The target was a HEAT repeat domain-containing protein, or possibly one domain of it, and the binder was a nanobody. Both chains are numbered sequentially, without antibody numbering.

Target sequence: MNGNGNNFSNWEGEAFEEMLFDYLDNGYLENIITFFEHEPEQIKLIPKMLADERLRVKVGAFAIIEELKVKNPVALQEIVPDIIKLLNSKEKNVRGDAAYALEIIGNKEARPALIEALTKEEDPQVKEFIEDALKSIQ

Starting nanobody: DVQLVESGGGLVQPGGSLRLSCAASESIFTGGAMAWYRQGPGEQRELVAVIYTGGHTNYADSVKGRFTISRDNAKNMVYLLMSNLRPEDTAVYYCNRVEGGPWGQGTQVTVSS

In silico complex, binder last:
């Protein structure tokens, strides 16, 4: 009934995340990258992976981002708006992860959001990550 | 050519601290994010801490606030400072790239109550 009550991460994302977790834990990073190349709509899960509490899921997100930057950079740009939203997370670790992800991706259209996030940010480590992203994205 | 050498493990009481070291070959160290893993008796190897090339870090919930990963790029070293150790931290600790690869012998940490 309520459209905003749909738990994408709980319904299909959790099953996918478990598969991704098992594959990454067993060293199948290349298979996961190939999966994302053949299933480009699944790349929308990466921002959810960055927000996940599980360490292996976050590490997988960064590994996929780094590989896709080389292999499919156009598709990678499509998730930048959702990563920008993570700059407003209540969890400082998620804000820092988001800033670092934007640095890796390198899309200059993230600069206004990073500048705004920097003016609000009070955690010194997160500030440093935002500043590093701004230096990199020129 | 590829080598990973872990050291600094030992026997420690609950609440104690240890600092693990990992010497990595230049090709491993400059190739990406580095991590510490651990494997307890009868368990699978578990990822516990990651440090990315830019210095960003992530931790497993079980060690967050107690462990600190760091790297020294000039020496090709990765460290794990472990504090407030608990018996469940008992494991062989390994370093590697987050992608994995050849494993070192690891270093045994035993937290004995």
């Amino acid at each position: 009934m309520n459209g905003n009550g749909n738990n994408f991460s709980n319904w299909e994302g959790e099953a996918f995340e478990e598969m991704l977790f098992d594959y990454l834990d067993n060293g199948y990073l290349e298979n996961i990258i190939t999966f994302f190349e053949h299933e480009p709509e699944q790349i929308k899960l990466i921002p959810k992976m960055l927000a996940d509490e599980r360490l292996r899921v976050k590490v997988g997100a960064f590994a996929i981002i780094e590989e896709l930057k080389v292999k499919n950079p156009v598709a990678l740009q499509e998730i930048v708006p959702d990563i920008i939203k993570l700059l407003n997370s209540k969890e400082k670790n998620v804000r820092g992860d988001a800033a670092y992800a934007l640095e890796i991706i390198g899309n200059k259209e993230a600069r206004p959001a990073l500048i705004e996030a920097l003016t609000k940010e009070e955690d010194p480590q997160v500030k440093e990550f935002i500043e590093d992203a701004l230096k990199s994205i020129q | 050519d590829v080598q990973l050498v872990e050291s600094g493990g030992g026997l420690v009481q609950p609440g104690g601290s240890l600092r693990l070291s990992c010497a990595a070959s230049e090709s491993i160290f400059t190739g990406g994010a580095m991590a510490w893993y651990r494997q307890g008796p009868g368990e699978q190897r578990e990822l516990v801490a990651v440090i990315y090339t830019g210095g960003h870090t992530n931790y497993a919930d079980s060690v967050k606030g107690r462990f600190t990963i760091s790297r020294d790029n000039a020496k090709n070293m990765v460290y794990l400072l472990m504090s407030n150790l608990r018996p469940e931290d008992t494991a062989v600790y390994y370093c590697n790239r987050v992608e994995g690869g050849p494993w070192g012998q690891g270093t045994q940490v035993t937290v004995s109550s």

The site was almost entirely helical. It combined nonpolar and aromatic target residues (L29, L55, V59, F62, Y100, F129) with charged ones, including E53, R56, E66, D97 and E103. The nanobody approached mainly through CDR2, with further contacts from CDR3 and the framework.

All structures and binding effects here are computed estimates that would need testing in the laboratory. Each variant was built on and compared with the reference, the best design up to that point, initially the starting nanobody.

## Variant 1: Y52V

Should Y52V be made, recognition of the target was predicted to deteriorate sharply. In CDR2, the binder's Y52 had rested against the target's F62 and Y100. Valine is hydrophobic but short, and probably could not fill the space beside these rings. The variant could not be placed reliably on the target.

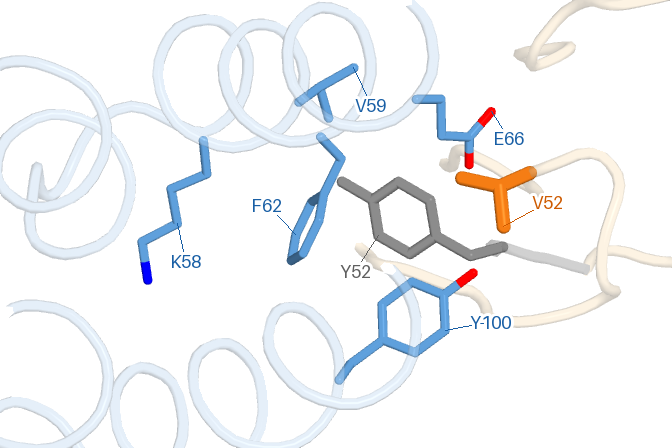
Y52V near the target's V59, F62 and Y100, with the old side chain gray, the new one orange and target residues blue. These views use one predicted model apiece and draw its polar contacts as dashes; a bond that most other predictions lack is treated as absent in the text.

## Variant 2: H56E

For H56E, the predicted call was greatly reduced binding. The CDR2 histidine had touched the target's F62, G96, Y100 and F129 and hydrogen-bonded to D97. No dependable complex emerged with glutamate, which plausibly suffered from losing the ring and bringing negative charge toward D97.

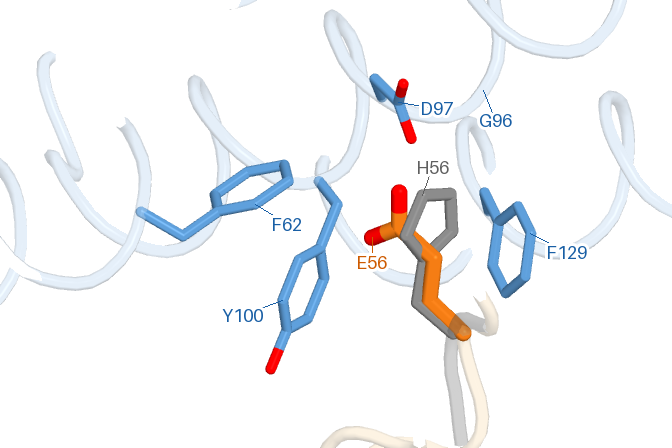
H56E laid onto the earlier design's pose, with the target's F62, D97, Y100 and F129.

## Variant 3: Y52T

Carrying Y52T, the modelled complex appeared far less stable than the reference, and its arrangement was uncertain. Threonine retained a hydroxyl but, like valine, presumably lacked the reach and flat surface to meet the target's F62 and Y100.

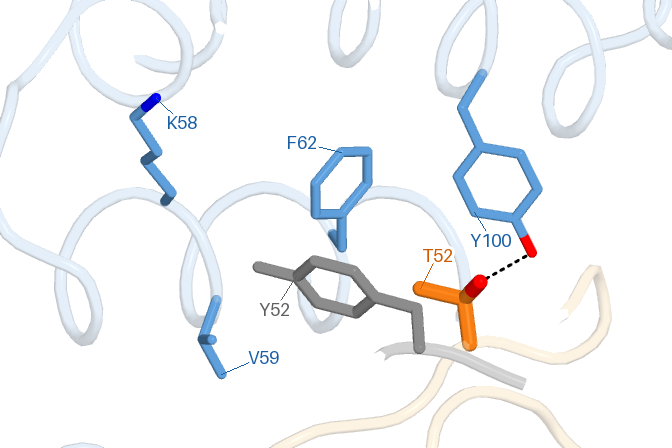
Y52T with the target's K58, V59, F62 and Y100.

## Variant 4: Y59L

The Y59L mutation left predicted affinity about the same. Tyrosine and leucine alike only grazed the target's L55, suggesting that this CDR2 position contributed little. The reference kept Y59.

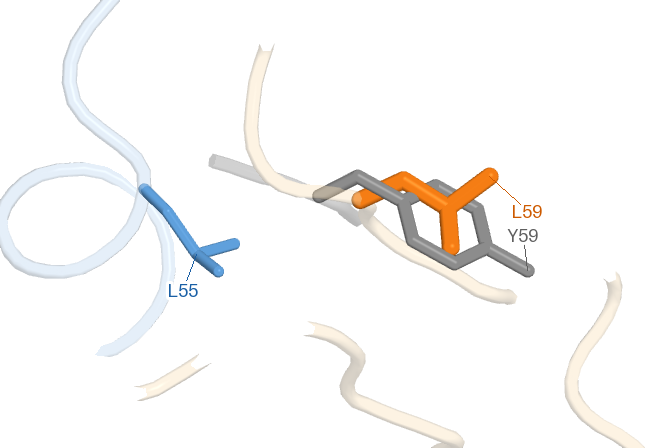
Y59L beside the target's L55.

## Variant 5: N58Y and Y59E

Against the target, the N58Y and Y59E variant was predicted to perform far worse than the reference, with no trustworthy binding geometry. The binder's N58, in CDR2, had contacted the target's L55 and hydrogen-bonded to D97. A bulky tyrosine may have disrupted that fit, although the new charge at position 59 could also have contributed.

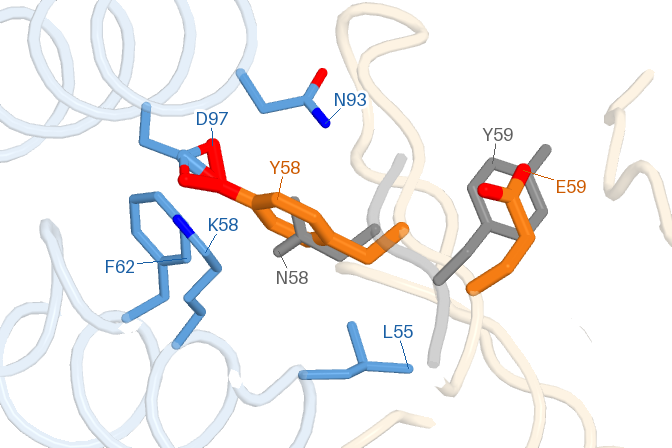
N58Y and Y59E with the target's L55, K58, N93 and D97.

## Variant 6: N58R

Computed binding strength for N58R seemed far lower than for the reference. Arginine might in principle pair with the target's D97, yet no convincing complex formed. The position probably suited asparagine's compact amide better than a long, charged side chain.

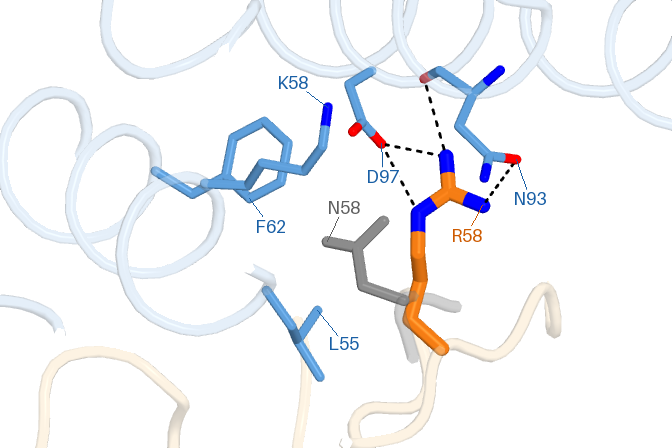
N58R with the target's L55, K58, N93 and D97.

## Variant 7: G54P

With G54P, recognition was expected to deteriorate. The backbone of this CDR2 glycine had hydrogen-bonded to the target's Y100, whereas proline merely brushed Y100 and E103. Proline lacks a backbone NH and restricts loop shape, and either could explain the lost bond.

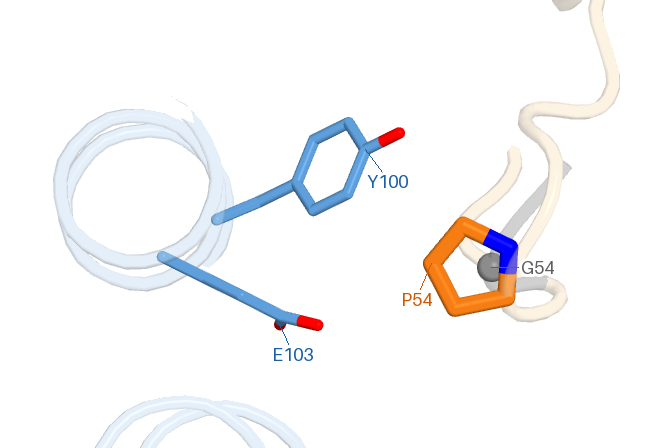
G54P beside the target's Y100 and E103.

## Variant 8: Y52F and E99D

The prediction for Y52F with E99D was much weaker binding, and the docking was unresolved. Phenylalanine kept the ring that faced the target's F62 and Y100 but lacked the hydroxyl. In CDR3, aspartate shortened a side chain that had touched the target's L29. Neither mutation was tried alone, so the hydroxyl's importance remained open.

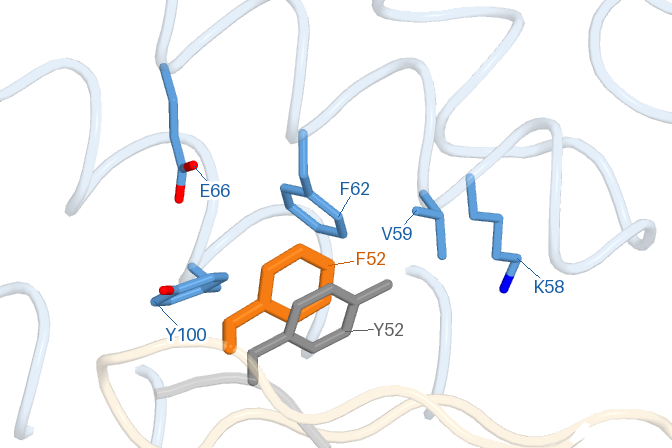
Y52F with the target's V59, F62, E66 and Y100.

## Variant 9: G54K and H56Y

Carrying G54K and H56Y, the modelled complex appeared more stable than the reference. In place of glycine's backbone bond, the binder's K54 lay against the target's Y100 and E103, formed a salt bridge with E103 and hydrogen-bonded to S136. Y56 kept histidine's contacts, including the D97 hydrogen bond, while adding close contact with D97 and bonds to the backbone of the target's G96 and D97.

Lysine complemented an acidic neighbor, and tyrosine offered both an aromatic face and a polar tip. Their separate contributions were unknown, and both were carried into the new reference.

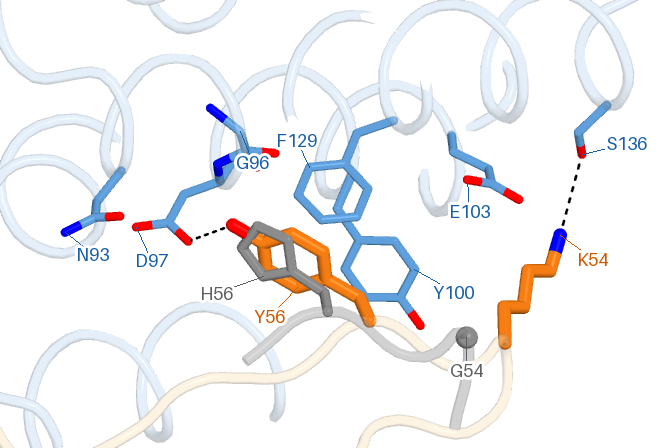
H56Y and G54K with the target's G96, D97, Y100, E103, F129 and S136.

## Variant 10: Y52D

The Y52D mutation severely compromised predicted affinity and left the binder's placement uncertain. A small, charged aspartate was probably a poor substitute for tyrosine against the target's F62 and Y100, where it would be costly to shield from water.

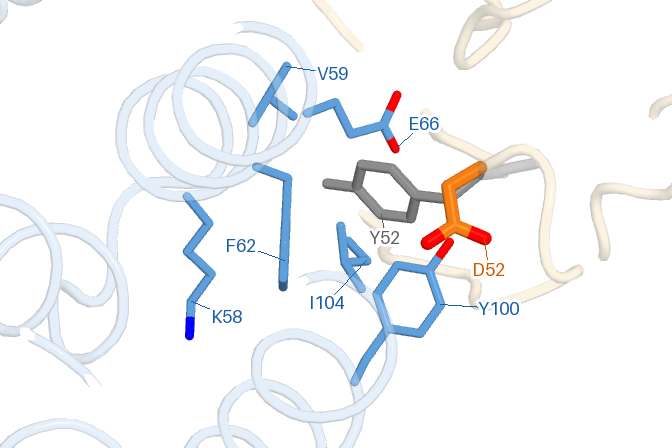
Y52D laid onto the earlier design's pose, with the target's F62, E66 and Y100.

## Variant 11: Y52I and Y56H

The Y52I and Y56H variant performed far worse than the reference in prediction, yielding no reliable complex. Histidine had supported an interface in the starting design, so suspicion fell more on isoleucine, which offered no ring to the target's F62 and Y100. Giving up the bonds from Y56 to the target's backbone may have added to the loss.

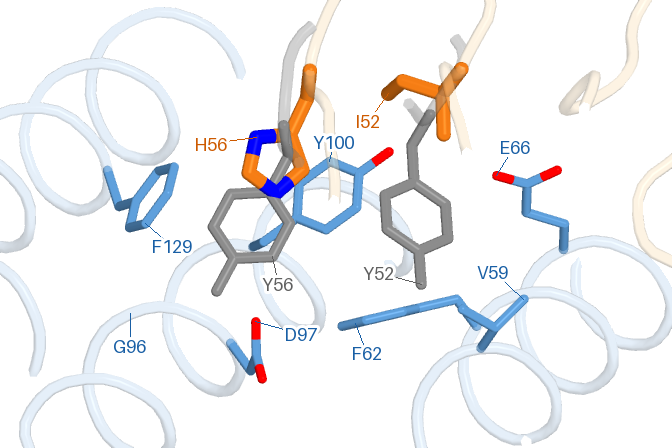
Y56H and Y52I with the target's F62, D97, Y100 and F129.

## Variant 12: T53R

Predicted binding strength for T53R was far below that of the reference. The CDR2 threonine had only skimmed the target's E66 and Y100. Arginine gained a salt bridge with E66, but the binder's Y56 lost its bond to the backbone of the target's G96. The loop may have shifted to make the new pair, though these contacts did not fully explain so large a drop.

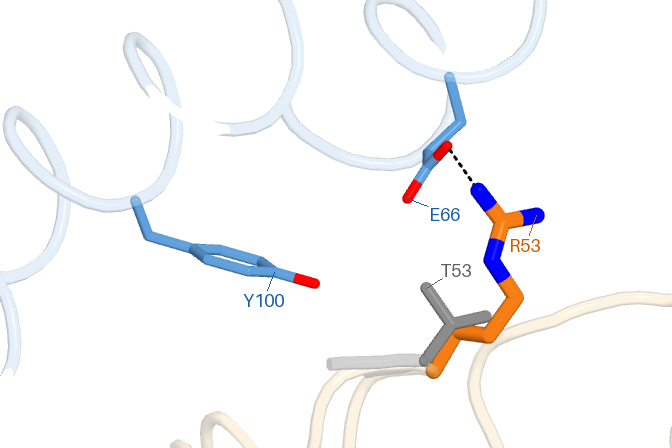
T53R beside the target's E66 and Y100.

## Variant 13: Y52V and Y56F

With Y52V and Y56F together, recognition was expected to deteriorate badly, and no clear binding mode was found. Phenylalanine lacked the hydroxyl for hydrogen bonding around the target's D97. However, Y52V alone had been highly damaging earlier, so this variant revealed little about position 56.

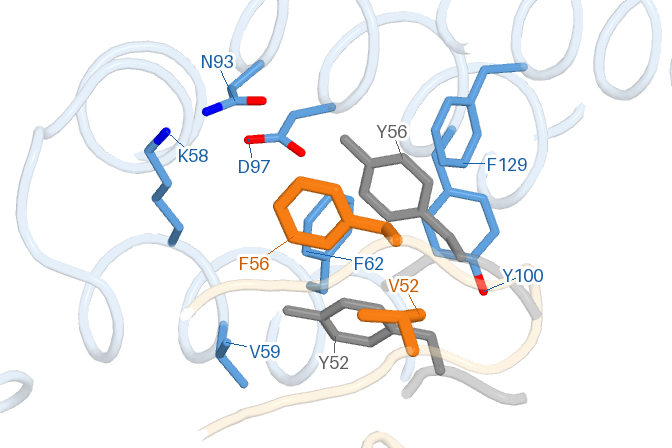
Y56F and Y52V with the target's F62, D97, Y100 and F129.

## Variant 14: Y52H

For Y52H, the computed verdict was greatly reduced binding, without a credible placement on the target. Histidine is aromatic but smaller and more polar than tyrosine, so a ring alone seemed insufficient beside the target's F62 and Y100.

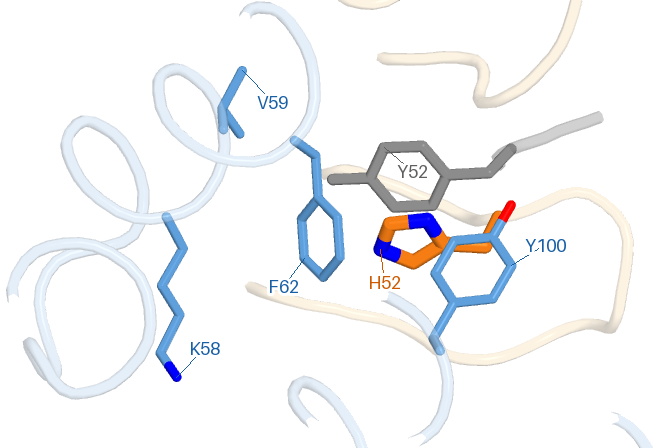
Y52H with the target's K58, V59, F62 and Y100.

## Variant 15: G31L and Y56K

Carrying G31L and Y56K, the predicted complex appeared far less stable than the reference. Position 31, in CDR1, made no persistent target contact with either residue. K56 formed a salt bridge with the target's D97 and still touched Y100 and F129, but gave up F62, G96 and the backbone bonds. The binder's N58 also lost its bond to D97.

New contacts from the binder's T53, V98 and E99 to the target's E66, L29 and I33, respectively, did not compensate. Y56K was the likelier cause, although an indirect effect of G31L could not be excluded.

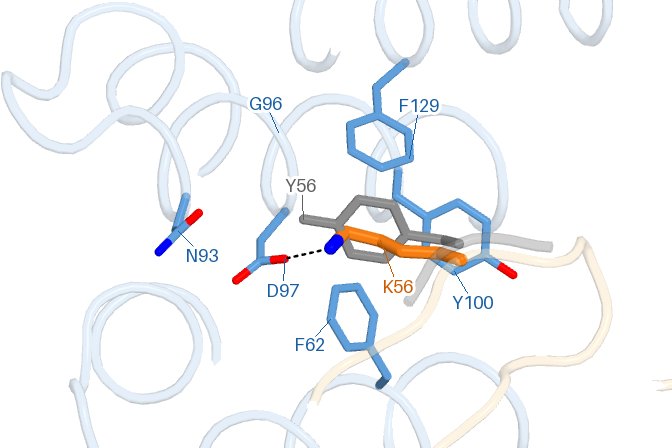
Y56K with the target's F62, G96, D97, Y100 and F129.

## Variant 16: Y52R and Y56F

The Y52R and Y56F mutations heavily compromised predicted affinity, and the complex could not be modelled with confidence. One put a flexible, charged side chain where a ring had met the target's F62 and Y100, and the other removed the hydroxyl near D97. Either could have been responsible.

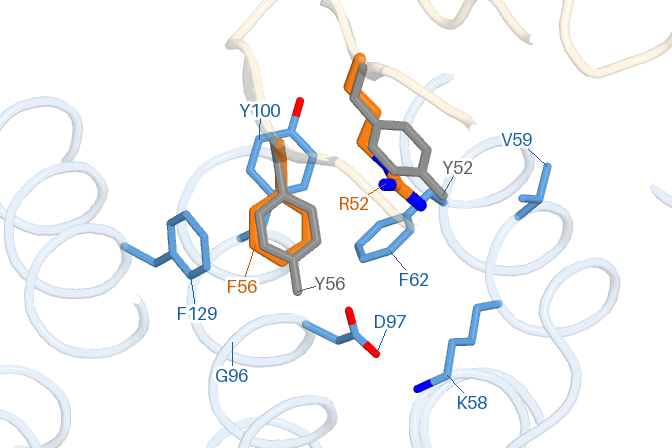
Y56F and Y52R laid onto the earlier design's pose, with the target's F62, D97, Y100 and F129.

## Variant 17: T57P

Against the target, T57P was predicted to perform better than the reference. This CDR2 threonine had made no lasting contact, whereas proline settled against the target's F129. Proline's nonpolar ring suits an aromatic face, and it may also have stiffened the loop between Y56 and N58.

The gain came even though the binder's K54 lost its salt bridge with the target's E103, and the binder's D61 returned close to the target's like-charged E53. T57P joined G54K and H56Y in the reference.

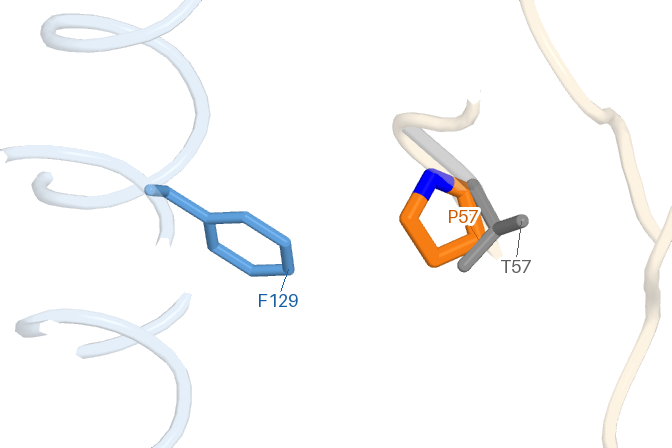
T57P beside the target's F129.

## Variant 18: Y56F and Y59F

Computed binding strength for Y56F with Y59F seemed far lower than for the reference, with no well-defined complex. Both mutations removed a hydroxyl. The binder's Y59 had scarcely met the target's L55 and had tolerated leucine, so the loss more likely came from Y56 and its bonds to the target's G96 and D97, although Y56F was never tried alone.

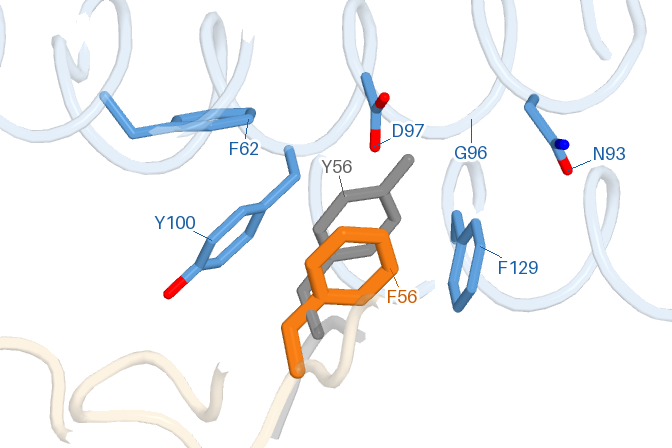
Y56F with the target's F62, G96, D97, Y100 and F129.

## The final design and what the target wanted

The best design was variant 17, carrying G54K, H56Y and T57P. It was predicted to bind far better than the starting nanobody, with a confidently modelled interface.

Final nanobody: DVQLVESGGGLVQPGGSLRLSCAASESIFTGGAMAWYRQGPGEQRELVAVIYTKGYPNYADSVKGRFTISRDNAKNMVYLLMSNLRPEDTAVYYCNRVEGGPWGQGTQVTVSS

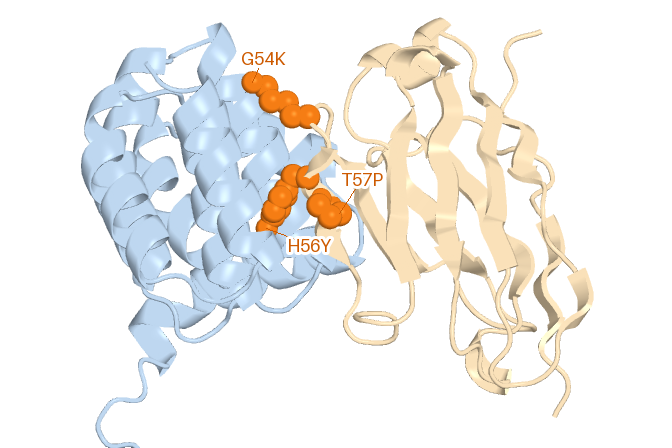
The final complex, with the target pale blue, the binder pale orange and side chains that differ from the start as orange spheres.

The predictions favored an interface carried by CDR2. Binder position 52 called for tyrosine against the target's F62 and Y100, as every variant replacing it fared far worse. Position 56 favored a ring able to hydrogen-bond near the target's D97, with tyrosine also reaching the backbone there. Position 57 suited proline against the target's F129, and position 58 a compact asparagine bonded to D97.

K54 lay along the target's Y100 and E103, but its salt bridge and S136 bond were absent from the final model. The binder's L47, V50 and V98 supplied nonpolar contacts around the target's L55 and V59 and were never varied. Position 59 tolerated leucine.

The predictions argued against small or charged residues at binder position 52, charge at 56, long or bulky residues at 58, proline at 54 and arginine at 53, and probably against removing the Y56 hydroxyl. Above all, they favored preserving the aromatic contacts and the hydrogen bonds around the target's D97 over adding salt bridges at their expense.